The nanobody covers a patch of muconolactone delta-isomerase made of a helix, the short loop after it and the strand that follows. Charged side chains line the helix, while the strand offers backbone groups for hydrogen bonding, with hydrophobic residues between the two.

The target sequence: MDFMVEMEIGVPPDLDAETLADLTRRERERAVEIFEAGDFFQQVWVVPGQRSRIMICSAADAKELHETFQSLPAFPWCRFKVSPLIGQAPGAPICPVD

The starting nanobody: QVQLVEYGGGSVQAGGYLRLSCVASGSDLIIIFAGWYRQAPGKERELVASITDDDTTRYADSVKGRFTISRDNAKNTVYLQMNSLKPEDTAVYYCAAFIYLEGAKNYWGQGTQVTVSS

Computed backbone of the complex, before any changes:
């Protein structure tokens, strides 16, 4: 099942440099584990001028999606907006299709 | 569009070696993450080895010390050197990579068969 995910991250501005570096390291380590599953992150964009990402993610269901994001060390400082996706029916676009 | 193609599969006797290659088509691409996976008949696909853009490598316990993952960014290629092959290494081997070109996207190869006979 595919999801469009809008993620913003807002780490506290008064977080000391050592704590921020440790958080960044732990975040990277967990992200690598998620990449190793091979089927979660499908596409990722950086949004210019923002601490945010737009993503296409795949998971069995919304529970697995949520648990995957909840496992990220930075989760307490992330805001997610999730839109579940279904494939467009072939042959007859409702709107102009890219 | 980027495509991944695996090369180097085949049949070998136990104790032998093979080198797999995963070639990403395209120019000016960056491999952010790549992994080799394998699937034997009736089993779930499993990670064998992974490599990141900073050359950090990780291995499944079953292949540590025998397999080595590496990459050549100039050739857009990820390698798996497989030494001391065992019959239990028999599987279809797949490459997957998360690749930046005009955005970051996940890609899978079609797979290559590796058969290790006793």
């Amino acid at each position: 099942m595919d999801f469009m995910v809008e993620m913003e991250i807002g780490v506290p501005p008064d977080l000391d440099a050592e704590t921020l570096a440790d958080l960044t390291r732990r975040e990277r380590e967990r992200a690598v584990e998620i990449f190793e599953a091979g089927d979660f992150f499908q596409q990722v964009w950086v949004v210019p001028g923002q601490r945010s990402r737009i993503m296409i993610c795949s998971a069995a269901d919304a529970k697995e999606l949520h648990e995957t994001f909840q496992s990220l060390p930075a989760f307490p400082w992330c805001r997610f907006k999730v839109s579940p996706l279904i494939g467009q029916a072939p042959g007859a676009p409702i709107c102009p299709v890219d | 569009q980027v495509q991944l193609v695996e090369y180097g599969g085949g049949s070998v006797q136990a104790g032998g070696y093979l080198r797999l290659s995963c070639v990403a088509s395209g120019s000016d691409l960056i491999i952010i993450f790549a992994g080799w996976y394998r699937q034997a008949p009736g089993k779930e696909r499993e990670l064998v080895a992974s490599i990141t853009d900073d050359d950090t490598t990780r291995y499944a316990d079953s292949v540590k010390g025998r397999f080595t993952i590496s990459r050549d960014n100039a050739k857009n290629t990820v390698y798996l050197q497989m030494n001391s092959l065992k019959p239990e290494d028999t599987a279809v081997y797949y490459c997957a990579a998360f690749i930046y070109l005009e955005g970051a996207k996940n890609y899978w190869g079609q797979g290559t068969q590796v058969t290790v006979s006793s």

Numbering is sequential along each chain and follows no antibody scheme. Every structure and outcome here comes from prediction, and none from an assay.

At the outset, the nanobody's CDR2 faces target Arg28, Val32 and Glu36 on the helix, and framework Tyr37 and Leu47 also meet Glu36. CDR3 runs alongside the target strand, pairing backbone to backbone with Gln42 and Val44. Each candidate is compared with the working design, the best so far.

The first candidate, F98M, changes a CDR3 phenylalanine that rests against target Phe35, Phe41 and Val44. It is predicted to destabilize the complex. Methionine keeps the aromatic partners but loses Val44, and a new salt bridge from binder Arg45 to target Asp39 does not compensate. In this setting, the flexible chain probably fills the space less well than the ring.

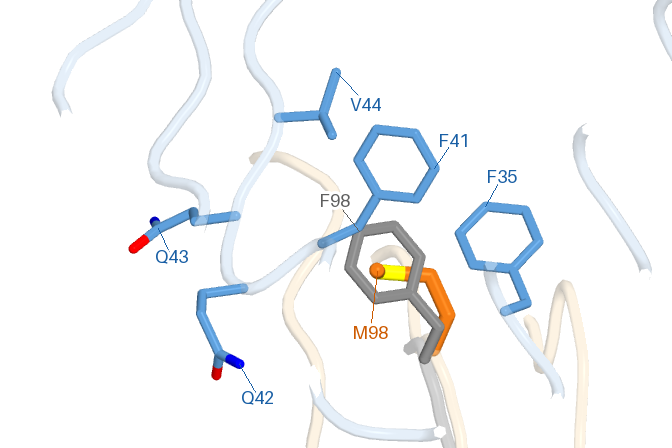
F98M near target Phe35, Phe41 and Val44, with the old side chain gray, the new one orange and target residues blue. Each close-up shows one of several predicted models, with close polar atoms joined by dashes; the description keeps to bonds found in a majority of the models.

N106R replaces a CDR3 asparagine that hydrogen-bonds to the backbone of target Gly38 and pairs with Gln42. The result is a predicted loss. Arginine keeps those bonds and reaches Asp39 and the Phe41 backbone, but binder Trp108 gives up its own bond to Gly38. The longer side chain may be crowding its neighbor here.

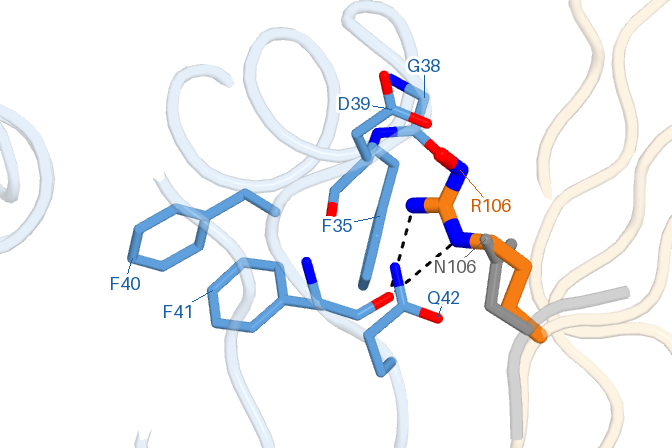
N106R beside target Gly38, Asp39, Phe41 and Gln42.

F98S returns to the ring that touches target Phe35, Phe41 and Val44. This time the predicted loss is large, and no reliable binding arrangement emerges. A small polar serine presumably leaves that hydrophobic surface uncovered.

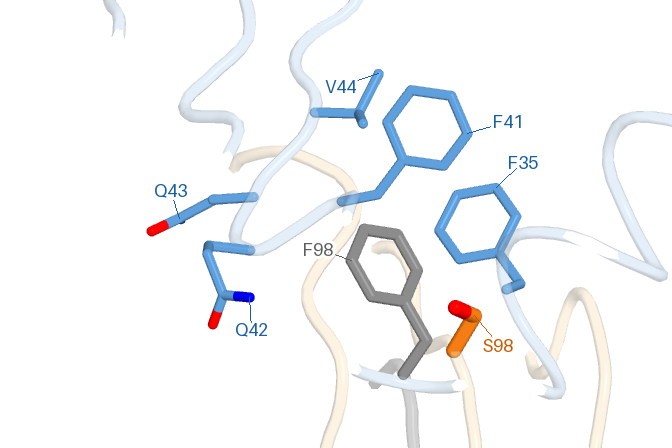
F98S with target Phe35, Phe41 and Val44.

D53Q+F98W+A104P alters the same ring, along with CDR2 Asp53, which forms a salt bridge with target Arg28, and CDR3 Ala104, which pairs with the Val44 backbone. Together they are predicted to destabilize the complex severely, leaving its geometry uncertain. Lost charge, extra bulk and a proline in a paired strand are all plausible causes, and they cannot be separated.

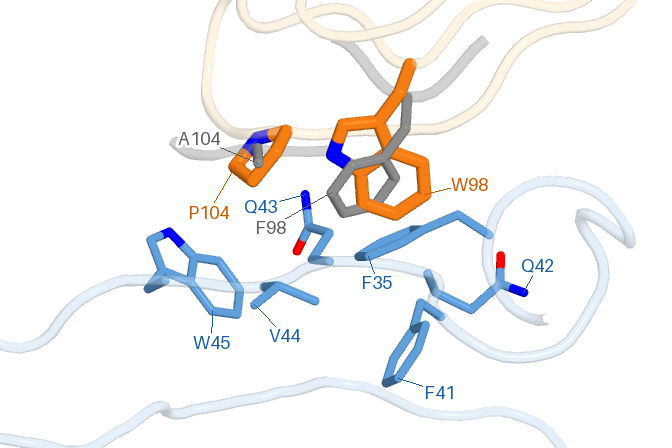
F98W and A104P near target Phe35, Phe41 and Val44.

In CDR2, S50N changes a serine that sits against target Glu36 and hydrogen-bonds to it. A large predicted loss follows, with no dependable placement of the nanobody. Asparagine can also donate hydrogen bonds, so the likely trouble is fitting a larger group into the close quarters around the glutamate.

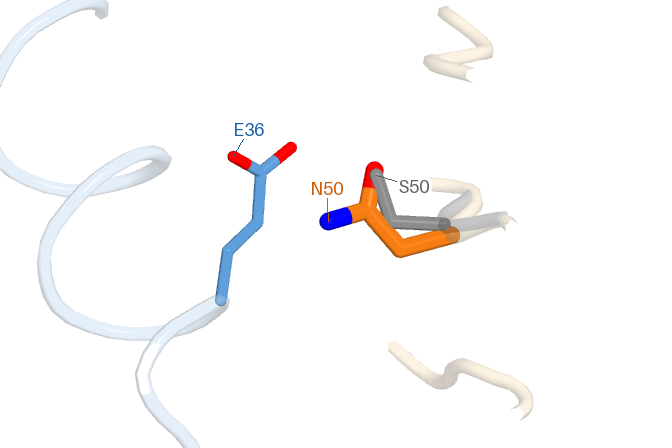
S50N beside target Glu36, with the variant laid onto the earlier design's pose.

D53Q+A104M+K105L mutates the binder residues that contact target Arg28, the Val44 backbone and Gln43, respectively. The combination is predicted to destabilize the complex greatly, and the docking is unresolved. It removes charges at both ends of the interface, but no single mutation can be blamed.

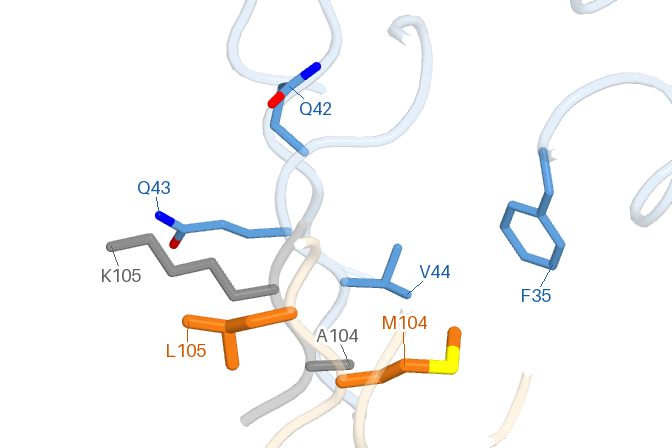
A104M and K105L along target Gln42, Gln43 and Val44.

Next, R58Y+A104M+K105H changes the same two CDR3 positions opposite target Val44 and Gln43, plus CDR2 Arg58, which forms a salt bridge with Glu36. Again the predicted loss is large, without a trustworthy structure. Tyrosine cannot supply the positive charge, although the CDR3 mutations may contribute as well.

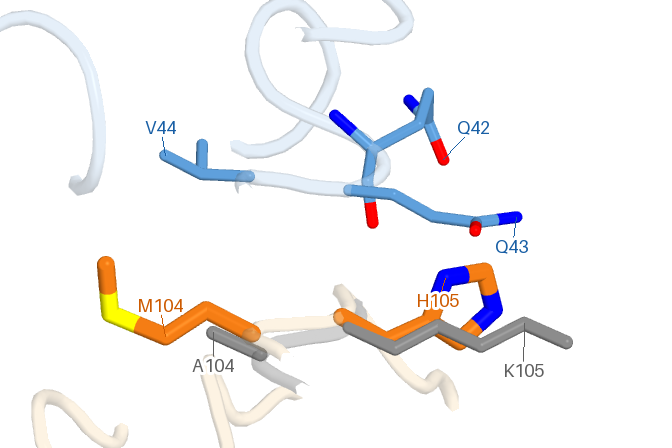
A104M and K105H facing target Gln42, Gln43 and Val44.

F33K acts on a CDR1 phenylalanine lying against target Phe35 and Glu36. It is predicted to destabilize the complex sharply, and the nanobody finds no well-defined position. Despite the nearby glutamate, this site probably needs a nonpolar group against Phe35 more than it needs a charge.

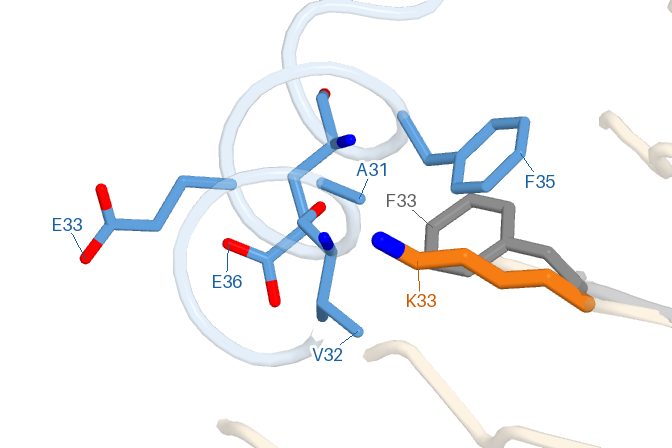
F33K near target Phe35 and Glu36, with the variant superposed on the earlier design's pose.

F98Y adds a hydroxyl to the ring contacting target Phe35, Phe41 and Val44. That brings a large predicted loss and an uncertain binding mode. The hydrophobic site may have neither room nor a hydrogen-bonding partner for the hydroxyl.

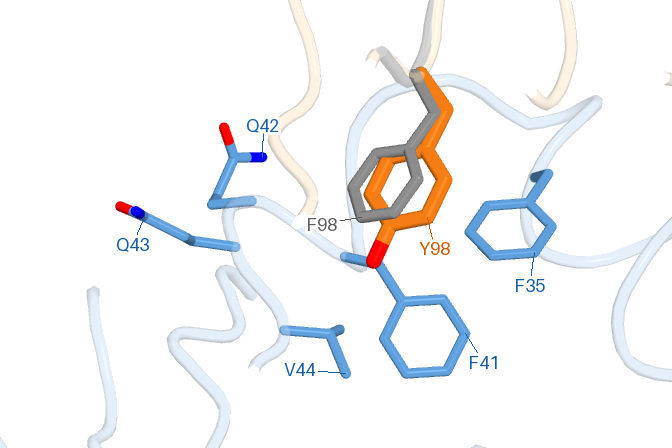
F98Y among target Phe35, Phe41 and Val44.

K105D reverses the charge of the CDR3 lysine that leans on target Gln43. The mutation is predicted to destabilize the complex strongly. Aspartate still touches Gln43, so the contacts do not explain the result. It may be poorly suited to a paired strand, or to a target patch that already carries several acids.

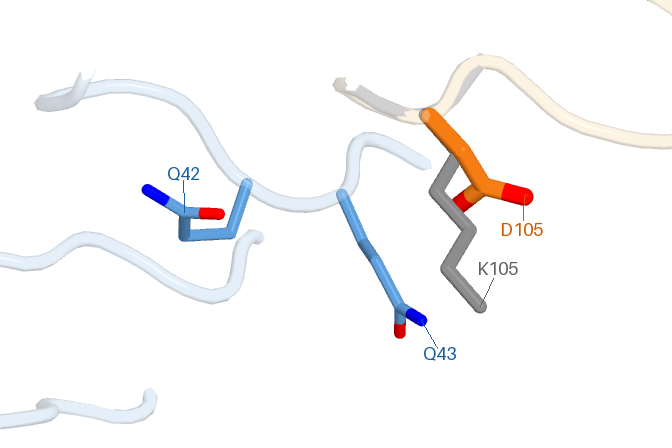
K105D opposite target Gln42 and Gln43.

F33I+S50G+T52S shrinks the binder side chains facing the helix: Phe33 on target Phe35 and Glu36, Ser50 on Glu36, and Thr52 on Val32. The predicted loss is large. Isoleucine contacts Val32 and Phe35, but Gly50 and Ser52 only graze the target, and the Ser50 hydrogen bond is gone. Binder Asn106 and Trp108 also release Gly38, gaining contacts with Phe35 and Asp39, respectively. Looser packing along the helix is a likely cause.

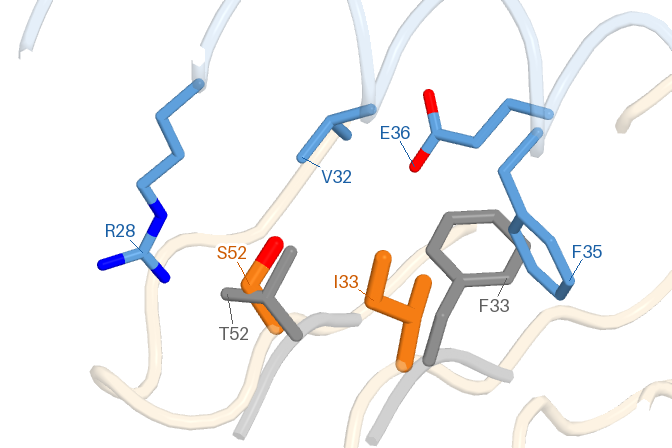
F33I and T52S near target Arg28, Val32, Phe35 and Glu36.

R58K swaps the arginine paired with target Glu36 for the other strongly basic residue. This is a predicted loss. The salt bridge survives, and binder Tyr37 and Arg45 pick up target Gly38 and Asp39, but Ser50 sits less closely against Glu36. Arginine's broad guanidinium group may organize this cluster better than an amine does.

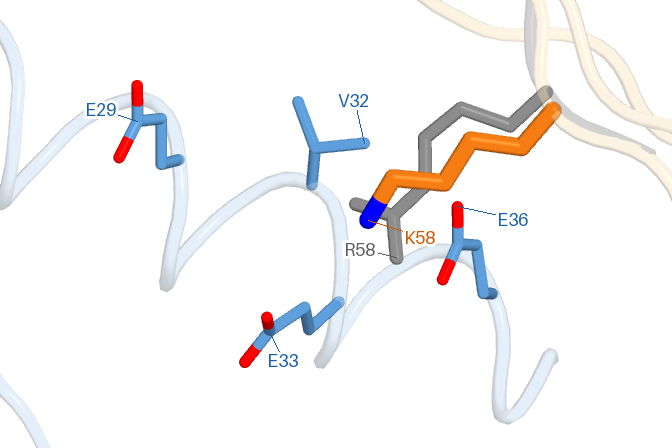
R58K with target Glu33 and Glu36.

F33Y+F98Y+K105S changes both binder rings that touch target Phe35, as well as the lysine on Gln43. It is predicted to destabilize the complex heavily, with no credible docked structure. F98Y did as much alone, so little can be inferred about the other two.

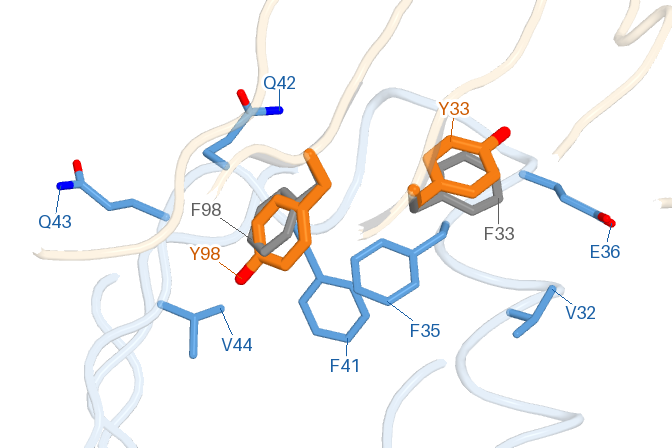
F98Y and F33Y around target Phe35, Glu36 and Phe41, with the variant overlaid on the earlier design's pose.

F33V+F98M+N106R also changes both rings on target Phe35, together with the asparagine that bonds to Gly38 and Gln42. The combination is predicted to stabilize the complex and becomes the working design. Val33 and Met98 now contact only Phe35. Arg106 lies against Phe35 too, hydrogen-bonds to its backbone and that of Gly38, keeps the Gln42 pairing and forms a salt bridge with Asp39. Binder Trp108 moves from Gly38 to Asp39, Tyr37 bonds to the Phe35 backbone, and Arg58 reaches Glu33 in this model.

F98M and N106R were each a predicted loss alone, and F33V has no separate test, so the credit belongs to the set. Smaller side chains around Phe35 may let the arginine settle differently.

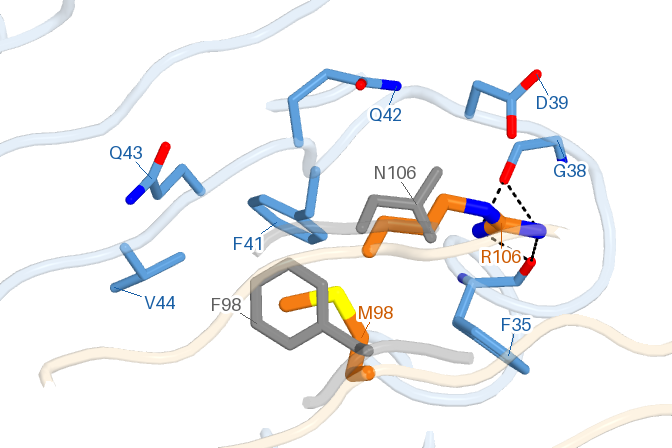
N106R and F98M near target Phe35, Gly38, Asp39 and Gln42.

R106E reverses the charge of that arginine, which engages target Phe35, Gly38, Asp39 and Gln42. A large predicted loss results. Glutamate retains the Gln42 pairing and touches Phe35, but it loses the bonds to the Phe35 and Gly38 backbone and sits close to Asp39, where repulsion is likely. Binder Trp108 also packs less well against Asp39.

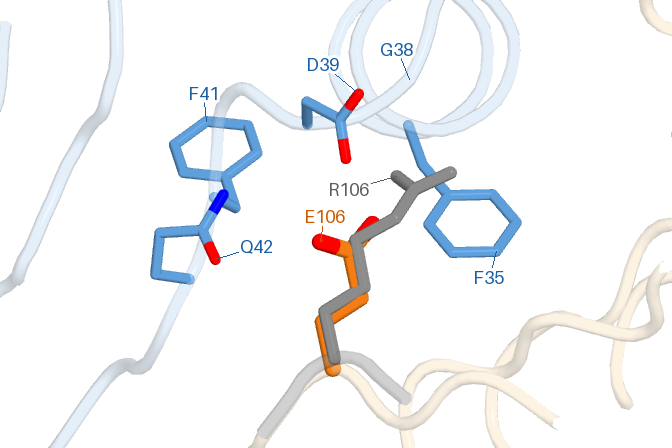
R106E beside target Phe35, Gly38, Asp39 and Gln42.

G103S gives a side chain to a CDR3 glycine that only brushes target Val44. The outcome is a predicted gain, and the mutation joins the working design. Serine hydrogen-bonds to Gln43 and nestles against Gln43 and Trp45. It probably helps by extending the interface along the strand without displacing existing contacts.

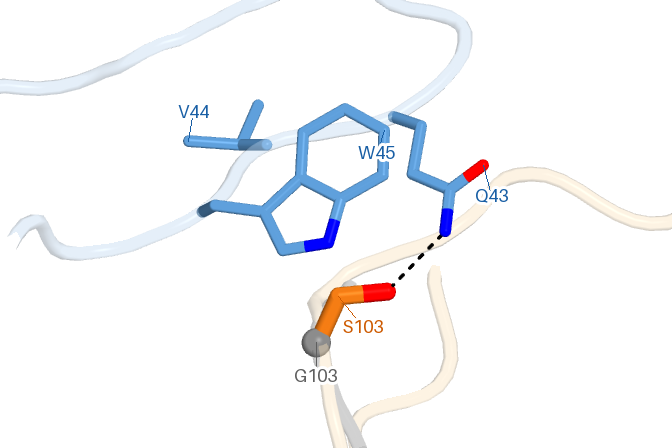
G103S next to target Gln43, Val44 and Trp45.

R106P replaces the arginine that bridges to target Asp39 and bonds to the backbone of Phe35, Gly38 and Gln42. It is predicted to destabilize the complex substantially. Proline touches Phe41 and Gln42 but makes none of those polar contacts, and binder Tyr37 loses its bond to Phe35. With no backbone NH and no side-chain donor, proline seems unable to secure this end of the strand pairing.

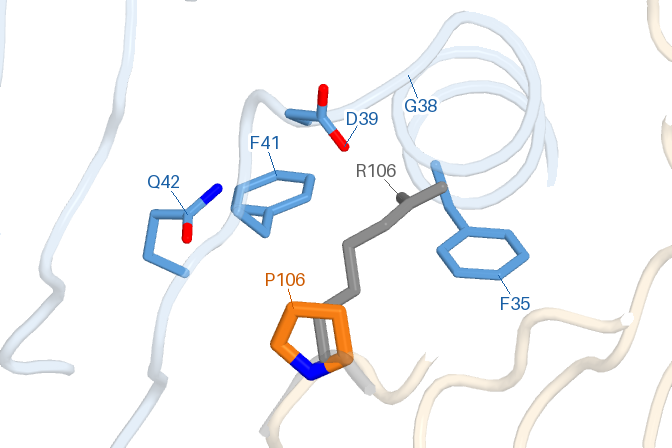
R106P near target Asp39, Phe41 and Gln42.

V33T+D53L+K105R changes the valine on target Phe35, the aspartate paired with Arg28 and the lysine on Gln43. The three give a predicted loss. Thr33 and Arg105 keep their partners, whereas Leu53 makes no lasting contact and binder Asp54 also loses its salt bridge to Arg28. Releasing Arg28 is the most visible explanation, though D53L is not tested alone.

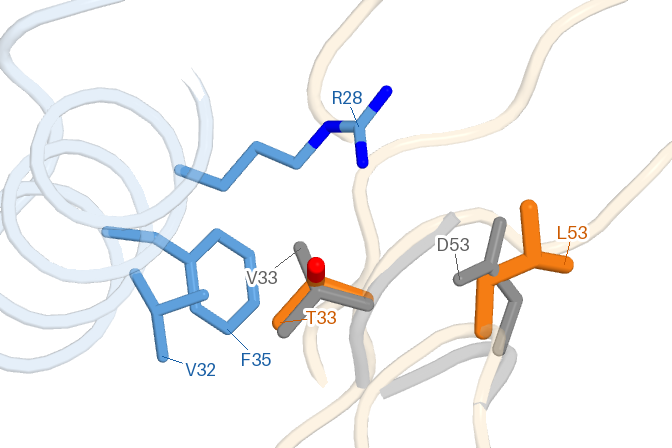
V33T and D53L near target Arg28, Val32 and Phe35.

The best design overall carries F33V+F98M+G103S+N106R. It shows a large predicted gain over the starting nanobody, and its interface is modelled with confidence.

Its sequence: QVQLVEYGGGSVQAGGYLRLSCVASGSDLIIIVAGWYRQAPGKERELVASITDDDTTRYADSVKGRFTISRDNAKNTVYLQMNSLKPEDTAVYYCAAMIYLESAKRYWGQGTQVTVSS

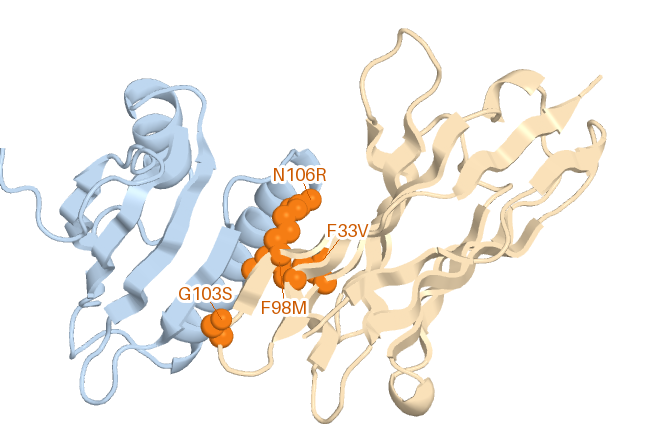
The final complex, with the target pale blue, the binder pale orange and the side chains that differ from the start as orange spheres.

On the helix, the predictions favor a close polar fit around target Glu36, with a small serine at binder position 50 and arginine at 58, supported by Tyr37 and Leu47. Asparagine at 50 and even lysine at 58 are predicted losses. The favored designs also keep Thr52 on target Val32 and both Asp53 and Asp54 on Arg28, although the evidence for 52 and 53 comes only from combined mutations.

Target Phe35 calls for nonpolar side chains at binder positions 33 and 98, with valine and methionine favored in combination with Arg106. That arginine offers donors to the target backbone and a positive charge to Asp39, beside binder Trp108. Along the strand, the predictions favor intact backbone pairing from positions 104 and 106 to target Val44 and Gln42, with serine at 103 reaching Gln43 and Trp45. They disfavor lysine at 33, serine or tyrosine at 98, acids at 105 or 106, and proline at 106.